Biochemist: The target is the ATP-PPase domain of glutamine-hydrolyzing GMP synthase from Petrotoga mobilis.

Target sequence: WTLMDFVENKIKEIKDTIGDKKAIIALSGGVDSSVAAVLTHRAIGNNLKAIFVNHGFLRMNEVEEVESTFRDYMGLNLTTVDAQERFLSKLKGVTDPEQKRKIIGEEFIRVFEQEAKKEEGCEYLIQGTIYSDVIESAKSGKKTFKIKSHHNVGGLPEDIDLKIVEPLKELFKDEVRSVGEILGLPREILYR

Starting minibinder: MFSFSIIRYNKGWLIFIDGDVYYRRNGKIYYLISISDIDDETSIFIFKDEDGNKLKLEIFFESR

This is the structural model for those sequences.
Amino acid sequence: WTLMDFVENKIKEIKDTIGDKKAIIALSGGVDSSVAAVLTHRAIGNNLKAIFVNHGFLRMNEVEEVESTFRDYMGLNLTTVDAQERFLSKLKGVTDPEQKRKIIGEEFIRVFEQEAKKEEGCEYLIQGTIYSDVIESAKSGKKTFKIKSHHNVGGLPEDIDLKIVEPLKELFKDEVRSVGEILGLPREILYR
Amino acid sequence: MFSFSIIRYNKGWLIFIDGDVYYRRNGKIYYLISISDIDDETSIFIFKDEDGNKLKLEIFFESR
Repeated sequence: WTLMDFVENKIKEIKDTIGDKKAIIALSGGVDSSVAAVLTHRAIGNNLKAIFVNHGFLRMNEVEEVESTFRDYMGLNLTTVDAQERFLSKLKGVTDPEQKRKIIGEEFIRVFEQEAKKEEGCEYLIQGTIYSDVIESAKSGKKTFKIKSHHNVGGLPEDIDLKIVEPLKELFKDEVRSVGEILGLPREILYR
Repeated sequence: MFSFSIIRYNKGWLIFIDGDVYYRRNGKIYYLISISDIDDETSIFIFKDEDGNKLKLEIFFESR
């Protein structure tokens, strides 16, 4: 098999899993989220909502780049959330860099939860692979690992209840970039 | 740039943002303060909430 075969099979798998239901993704501007978003868009079209949070710490013109690439060129159903004032107000008076990161992370989580709740009837969250980044930080060296699957045991979460789809979980980073090339993502996104 | 991923874990959510790890449960957000490896497949993650209360999760890994 080839990566082209992977793309074709994954698009079918995503469509079979999600059907006519709605899904969301947090579009971060990174390679993994970008490839996952475009791949899923190929499968379910505008039933995928991509959420891009402008927290105020983006590169110059990054909002314009994301919108022109993903909304205008790739055709994604993209919402850019202007959260600059929210983040600025939470950071007022904070000088410790570690405290800043914690506040920014917490506020991002709350913004995404609010936007996800606006999507009535949304049942799925699409995301890139997470355990390669965490494992490389925590489990240096010897083996490739991922966090084991874990079923809910007992009550429902109060904040978000979405089923997770990880279309890129079988791929390494270089393969994710190759899939992005097949999907027509610009090299500026894939190789920053 | 914010990468964002979540995993359902023990009645809550493990949340990963740009290499930082959070745990969301019962309306609270905990942030990761330490990781201790037990063996190749198990680690202990220690979290703290804004009030300083600690929470310990045993995280199991599997080979890819």

All structures and outcomes discussed here are computed predictions, with nothing measured.

In the first step, what does mutating binder Arg64 to Ile do?

Structural biologist: It scores below the starting design, which remains our template. In the binder's terminal loop, arginine lies against target Tyr131, Thr144, Phe145 and Lys146 and hydrogen-bonds to the Lys169 backbone. Isoleucine keeps only the target's Thr144 and Lys146, so arginine's reach and polar tip probably matter.

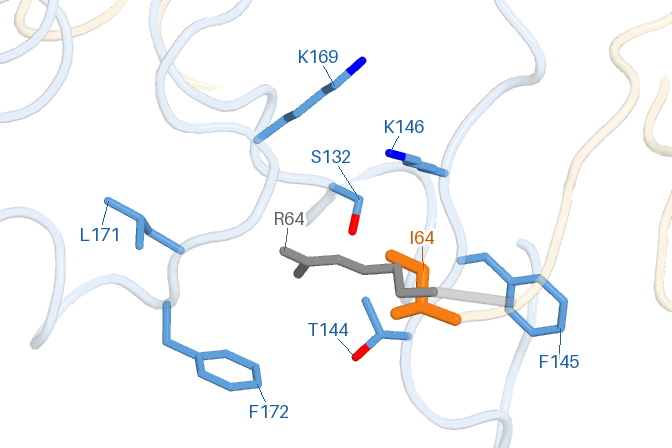
Binder Arg64 (gray) to Ile (orange), with target residues including Thr144, Lys146 and Lys169 in blue. These views use one predicted model apiece and draw its polar contacts as dashes; the text follows the consensus of the predictions, so the two can differ.

Biochemist: What about Ile7 to Trp, Arg8 to Val and Asp37 to Glu together?

Structural biologist: They underperform the template in silico. On strand 1, Trp7 adds target Tyr131 and Ile135, and Val8 meets target Leu156, Pro157 and Ile164. On strand 4, Glu37 shifts a salt bridge from target Lys139 to Lys142. The binder's N-terminus loses some packing, but no single mutation can be blamed.

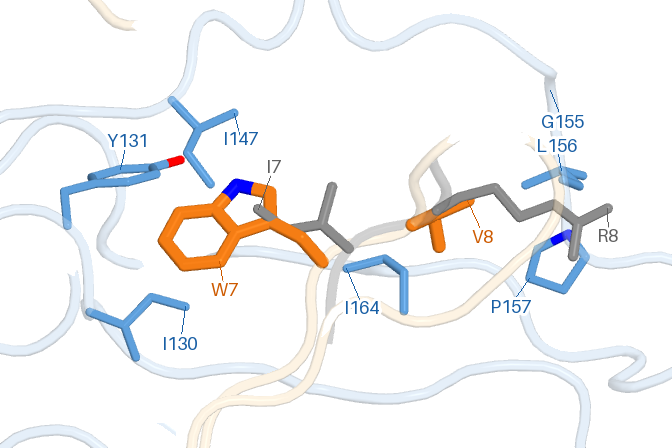
Binder Ile7 to Trp and Arg8 to Val, with target Tyr131, Leu156 and Ile164.

Biochemist: And Phe2 to Leu, Ile6 to Val and Ile7 to Tyr?

Structural biologist: They score level with the template, so it stays. In the N-terminal loop, Leu2 gives up phenylalanine's contacts with target His55, Ile104 and Phe108. Val6 loses side-chain packing, while Tyr7 hydrogen-bonds to the backbone of target Ile130. Gains and losses may cancel.

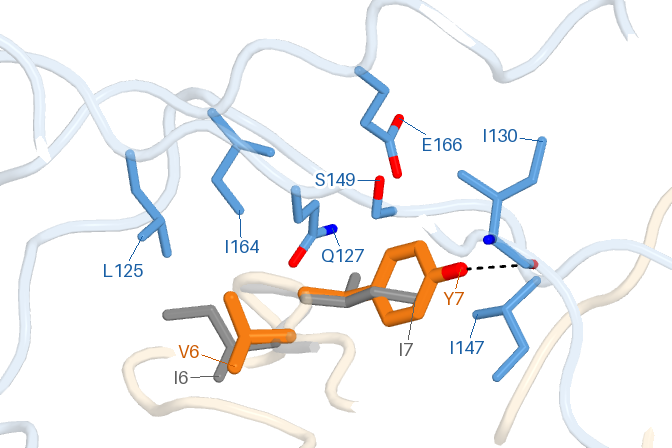
Binder Ile6 to Val and Ile7 to Tyr, with target Leu125, Gln127 and Ile130.

Biochemist: What does Ile6 to Val do alone?

Structural biologist: It scores above the template and replaces it. Valine keeps the backbone hydrogen bond to target Gln127 and the contact with Ile164, but loses Leu125 in this model. A smaller beta-branched side chain may fit more comfortably, though the contacts don't explain the gain.

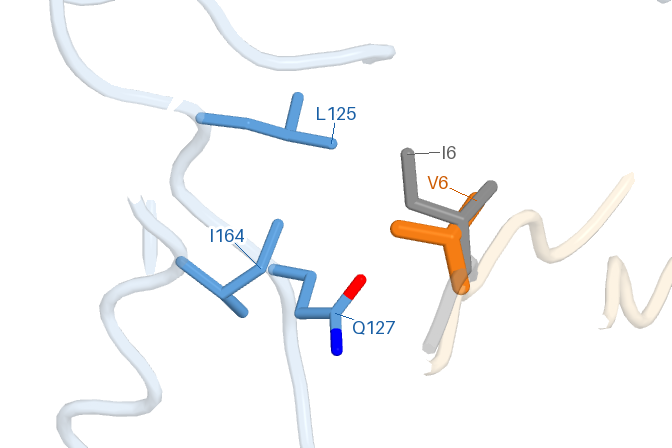
Binder Ile6 to Val, with target Leu125, Gln127 and Ile164.

Biochemist: How does Arg8 to Pro fare?

Structural biologist: It is computed to be favorable and is carried forward. Arginine's salt bridge to target Asp161 gives way to packing against Leu156 and Ile164, a nonpolar patch that plausibly suits the compact ring. Valine reaches it too in the earlier losing combination, so contact alone guarantees nothing.

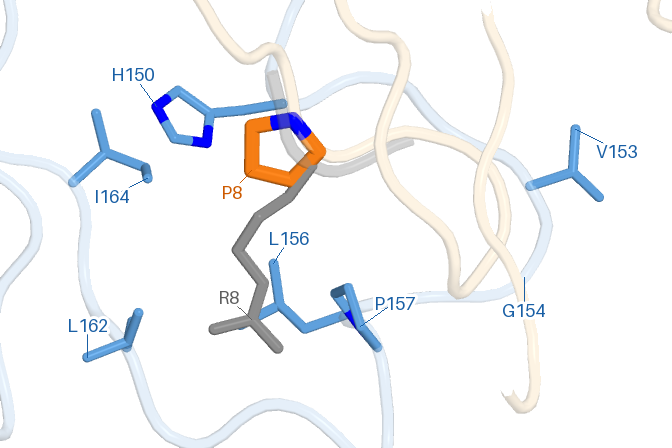
Binder Arg8 to Pro, with target Leu156 and Ile164.

Biochemist: What happens with Met1 to Gln?

Structural biologist: It is computed to be neutral and isn't kept. Methionine rests on target Ser28 and Gly29, whereas glutamine touches Gly30 and hydrogen-bonds to the Val31 backbone. This target loop seems to accept either chemistry.

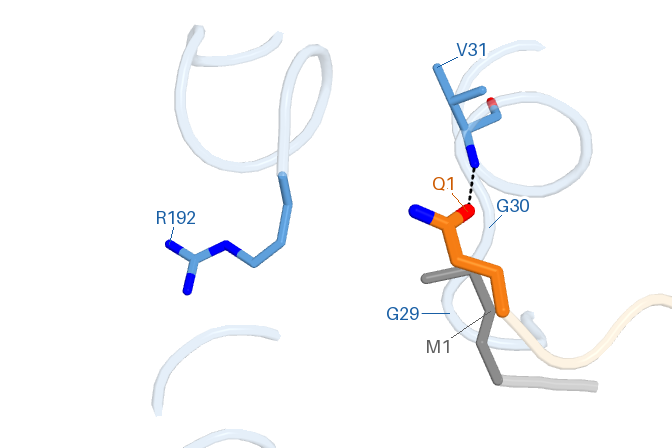
Binder Met1 to Gln, with the old binder overlaid on the new pose, beside target Gly29, Gly30 and Val31.

Biochemist: And Asn10 to Asp?

Structural biologist: It scores about the same, leaving the template unchanged. This loop residue's backbone hydrogen bond moves from target Asn152 to His150, and either side chain should allow such a bond.

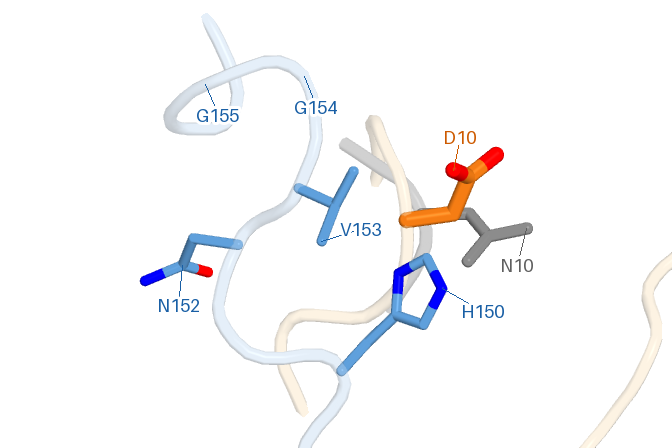
Binder Asn10 to Asp, with target His150 and Asn152.

Biochemist: What about Phe16 to Met, on strand 2?

Structural biologist: That underperforms in silico and is dropped. Phenylalanine covers target Val134 and Ile135, while methionine reaches only Val134. The broad ring probably covers this hydrophobic surface better than a flexible chain.

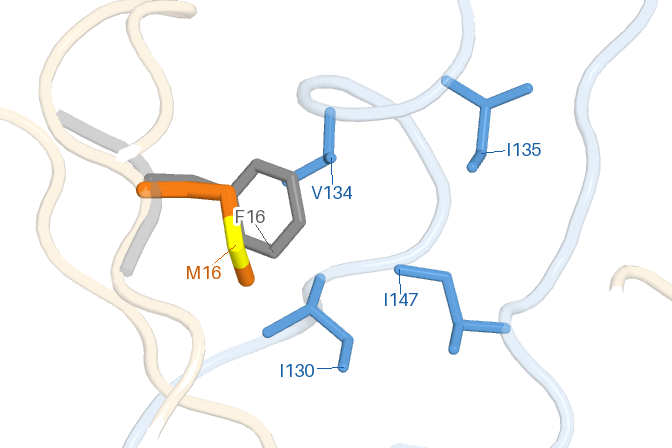
Binder Phe16 to Met, with target Val134 and Ile135.

Biochemist: The next step combines Phe2 to Ile, Phe4 to Met and Lys11 to Asn. How does it do?

Structural biologist: It outperforms the template in silico, and all three are kept. Ile2 retains target His55 and Phe108 but loses Ile104. Met4, on strand 1, retains target Phe108 and Phe112 but loses Ala26. Loop residue Asn11 gives up a salt bridge to target Glu158 and backbone pairing with Gly155. Slimmer side chains may sit better against the target helix's aromatic rings, but the contacts offer no clear explanation, and no mutation is isolated.

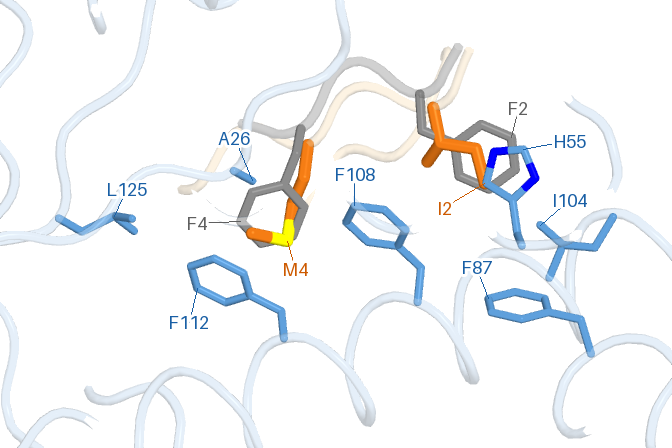
Binder Phe2 to Ile and Phe4 to Met, with target His55, Phe108 and Phe112.

Biochemist: And Ile2 to Phe with Ser63 to Arg?

Structural biologist: The pair is computed to be unfavorable and is discarded. Phe2 regains target Ile104, and Arg63, on strand 6, lies against target Phe145, which serine only grazes. Those added contacts don't account for the decline, and either mutation could be responsible.

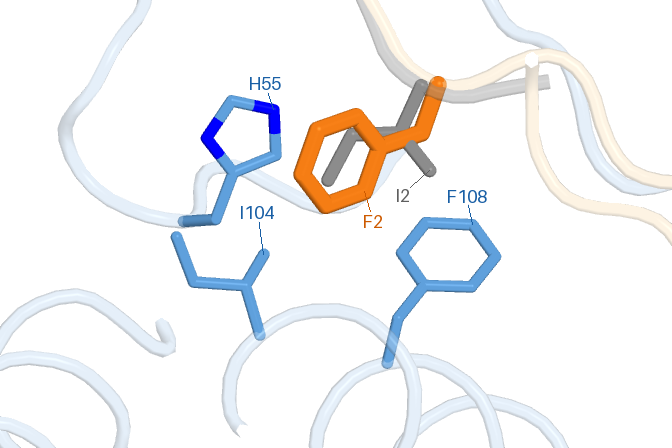
Binder Ile2 to Phe, with target His55, Ile104 and Phe108.

Biochemist: What does Ser5 to Leu do?

Structural biologist: It scores on a par with the template and isn't adopted. Serine, on strand 1, only brushes target Gln127 and Thr129. Leucine settles against target Thr129, Tyr131 and Val134, without evident benefit.

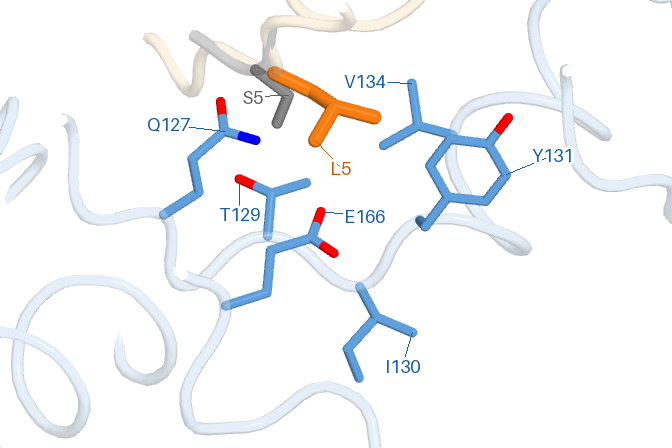
Binder Ser5 to Leu, with target Thr129, Tyr131 and Val134.

Biochemist: And Ser5 to Leu with Ser63 to Glu?

Structural biologist: That scores slightly above the template, and both are carried forward. Leu5 meets target Thr129 and Tyr131, Glu63 rests on target Phe145, and binder Glu62 gains a salt bridge to target Lys146. Since leucine alone is neutral, the small gain may come from Glu63 or from the combination.

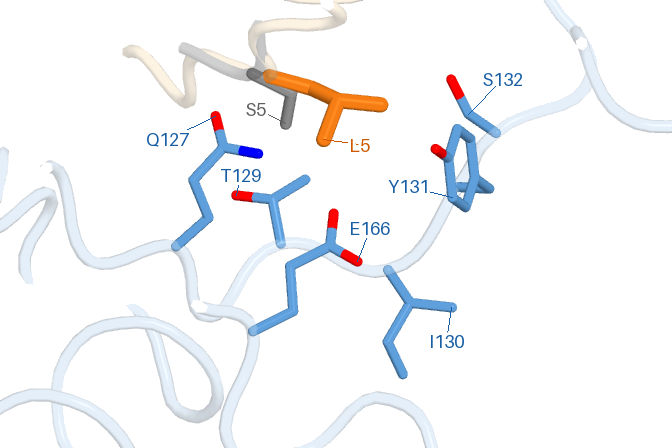
Binder Ser5 to Leu, with target Thr129 and Tyr131.

Biochemist: How about Trp13 to Tyr, on strand 2?

Structural biologist: It is computed to be neutral, so tryptophan stays. Packing against target Leu162 is exchanged for a hydrogen bond to target Asp161, apparently an even trade.

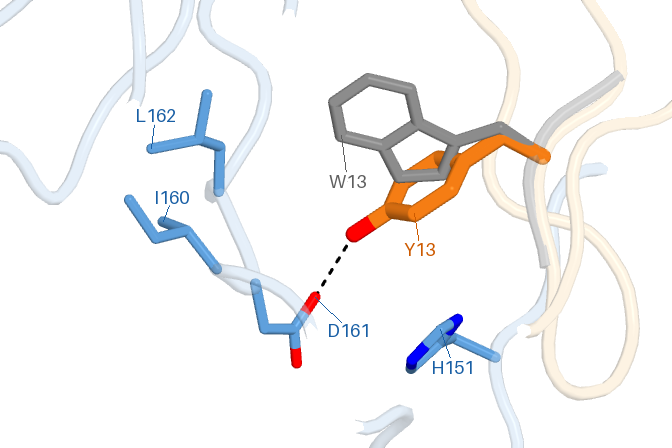
Binder Trp13 to Tyr, with target Asp161 and Leu162.

Biochemist: What of Met1 to His, Asn10 to Asp and Phe60 to Glu?

Structural biologist: Together they match the template in silico and aren't kept. His1 gains a hydrogen bond to the target's Glu62, while Asp10 loses asparagine's hydrogen bonds to target His150. On strand 6, Glu60 keeps backbone pairing with target Lys148 and adds a salt bridge to it. These effects may offset one another.

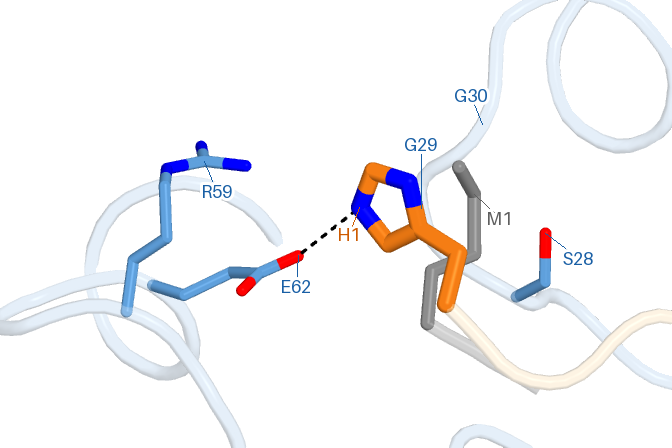
Binder Met1 to His, with target Gly29, Gly30 and Glu62.

Biochemist: And Asp40 to Glu?

Structural biologist: It scores about the same, and the template stands. In this binder loop, aspartate skims target Lys142 and Phe145, and glutamate skims Lys139 and Phe145. The position looks peripheral.

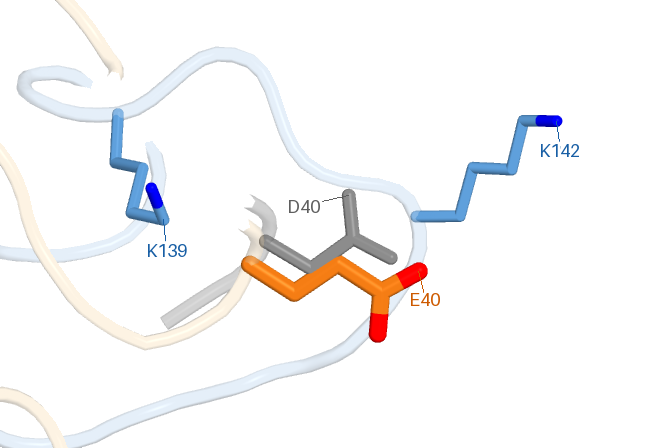
Binder Asp40 to Glu, with target Lys139 and Lys142.

Biochemist: What happens with Leu5 to Glu?

Structural biologist: It scores below the template, so leucine stays. Packing against target Thr129 and Tyr131 disappears, and the carboxylate lands near target Glu166. Since serine does about as well as leucine with little packing, charge repulsion is the likelier cause.

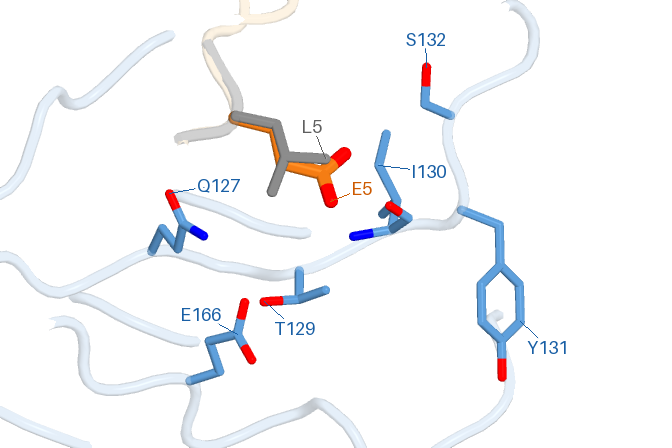
Binder Leu5 to Glu, with target Thr129, Tyr131 and Glu166.

Biochemist: And Val6 to Asp?

Structural biologist: It underperforms in silico by a wide margin and is rejected. Like valine, aspartate touches target Leu125 and makes the backbone hydrogen bond to Gln127. The penalty probably comes from stripping water off a charge in a hydrophobic site that accepts valine or isoleucine.

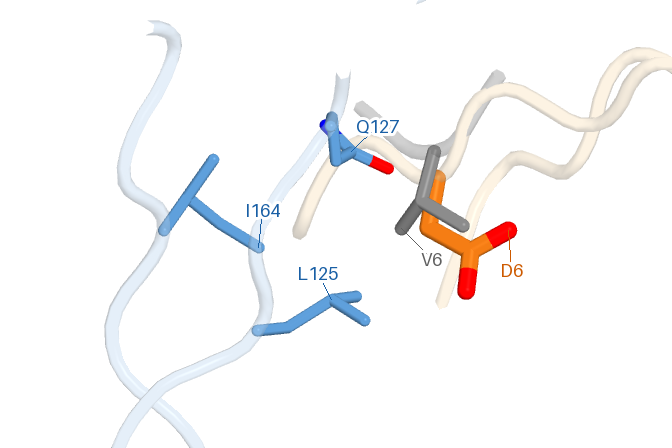
Binder Val6 to Asp, with target Leu125, Gln127 and Ile164.

Biochemist: Which design comes out best overall?

Structural biologist: The one carrying Phe2 to Ile, Phe4 to Met, Ser5 to Leu, Ile6 to Val, Arg8 to Pro, Lys11 to Asn and Ser63 to Glu. It scores far above the start, and its interface is predicted with confidence.

Final sequence: MISMLVIPYNNGWLIFIDGDVYYRRNGKIYYLISISDIDDETSIFIFKDEDGNKLKLEIFFEER

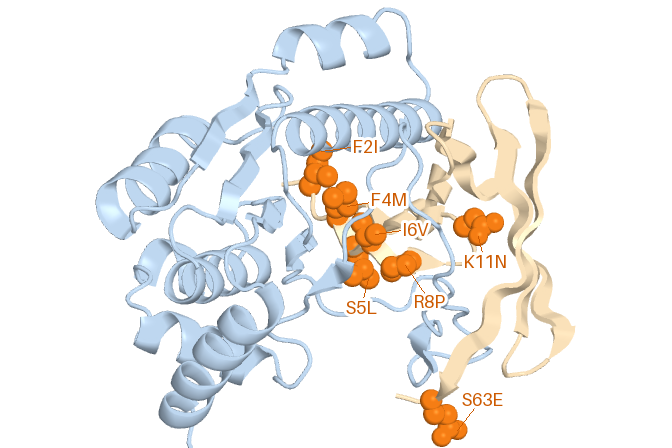
The final complex, with the target pale blue, the binder pale orange and side chains that differ from the start as orange spheres.

Biochemist: So what does this target want from a binder?

Structural biologist: The predictions favor a nonpolar N-terminal stretch. Binder Ile2 and Met4 lie against target Phe108, Val6 against target Leu125, and Pro8 against target His151 and Ile164. The compact Val6 and Pro8 have the clearest support, each helping as a single mutation.

On strand 2, they favor an aromatic Phe16 against target Val134. Binder Ile15, Ile17, Tyr22 and Ile29 cover the target helix around Ile109, and binder Arg24 forms salt bridges with target Glu113 and Asp159, though no step tests these five. Binder residues 60, 62 and 64 pair backbone to backbone with target Lys148, Lys146 and Thr144, with arginine preferred over isoleucine at the end.

Binder positions 1, 10, 13 and 40 tolerate the mutations tried. The predictions argue against an acid at position 5, near target Glu166, and most strongly against one at position 6, beside the hydrophobic target Leu125.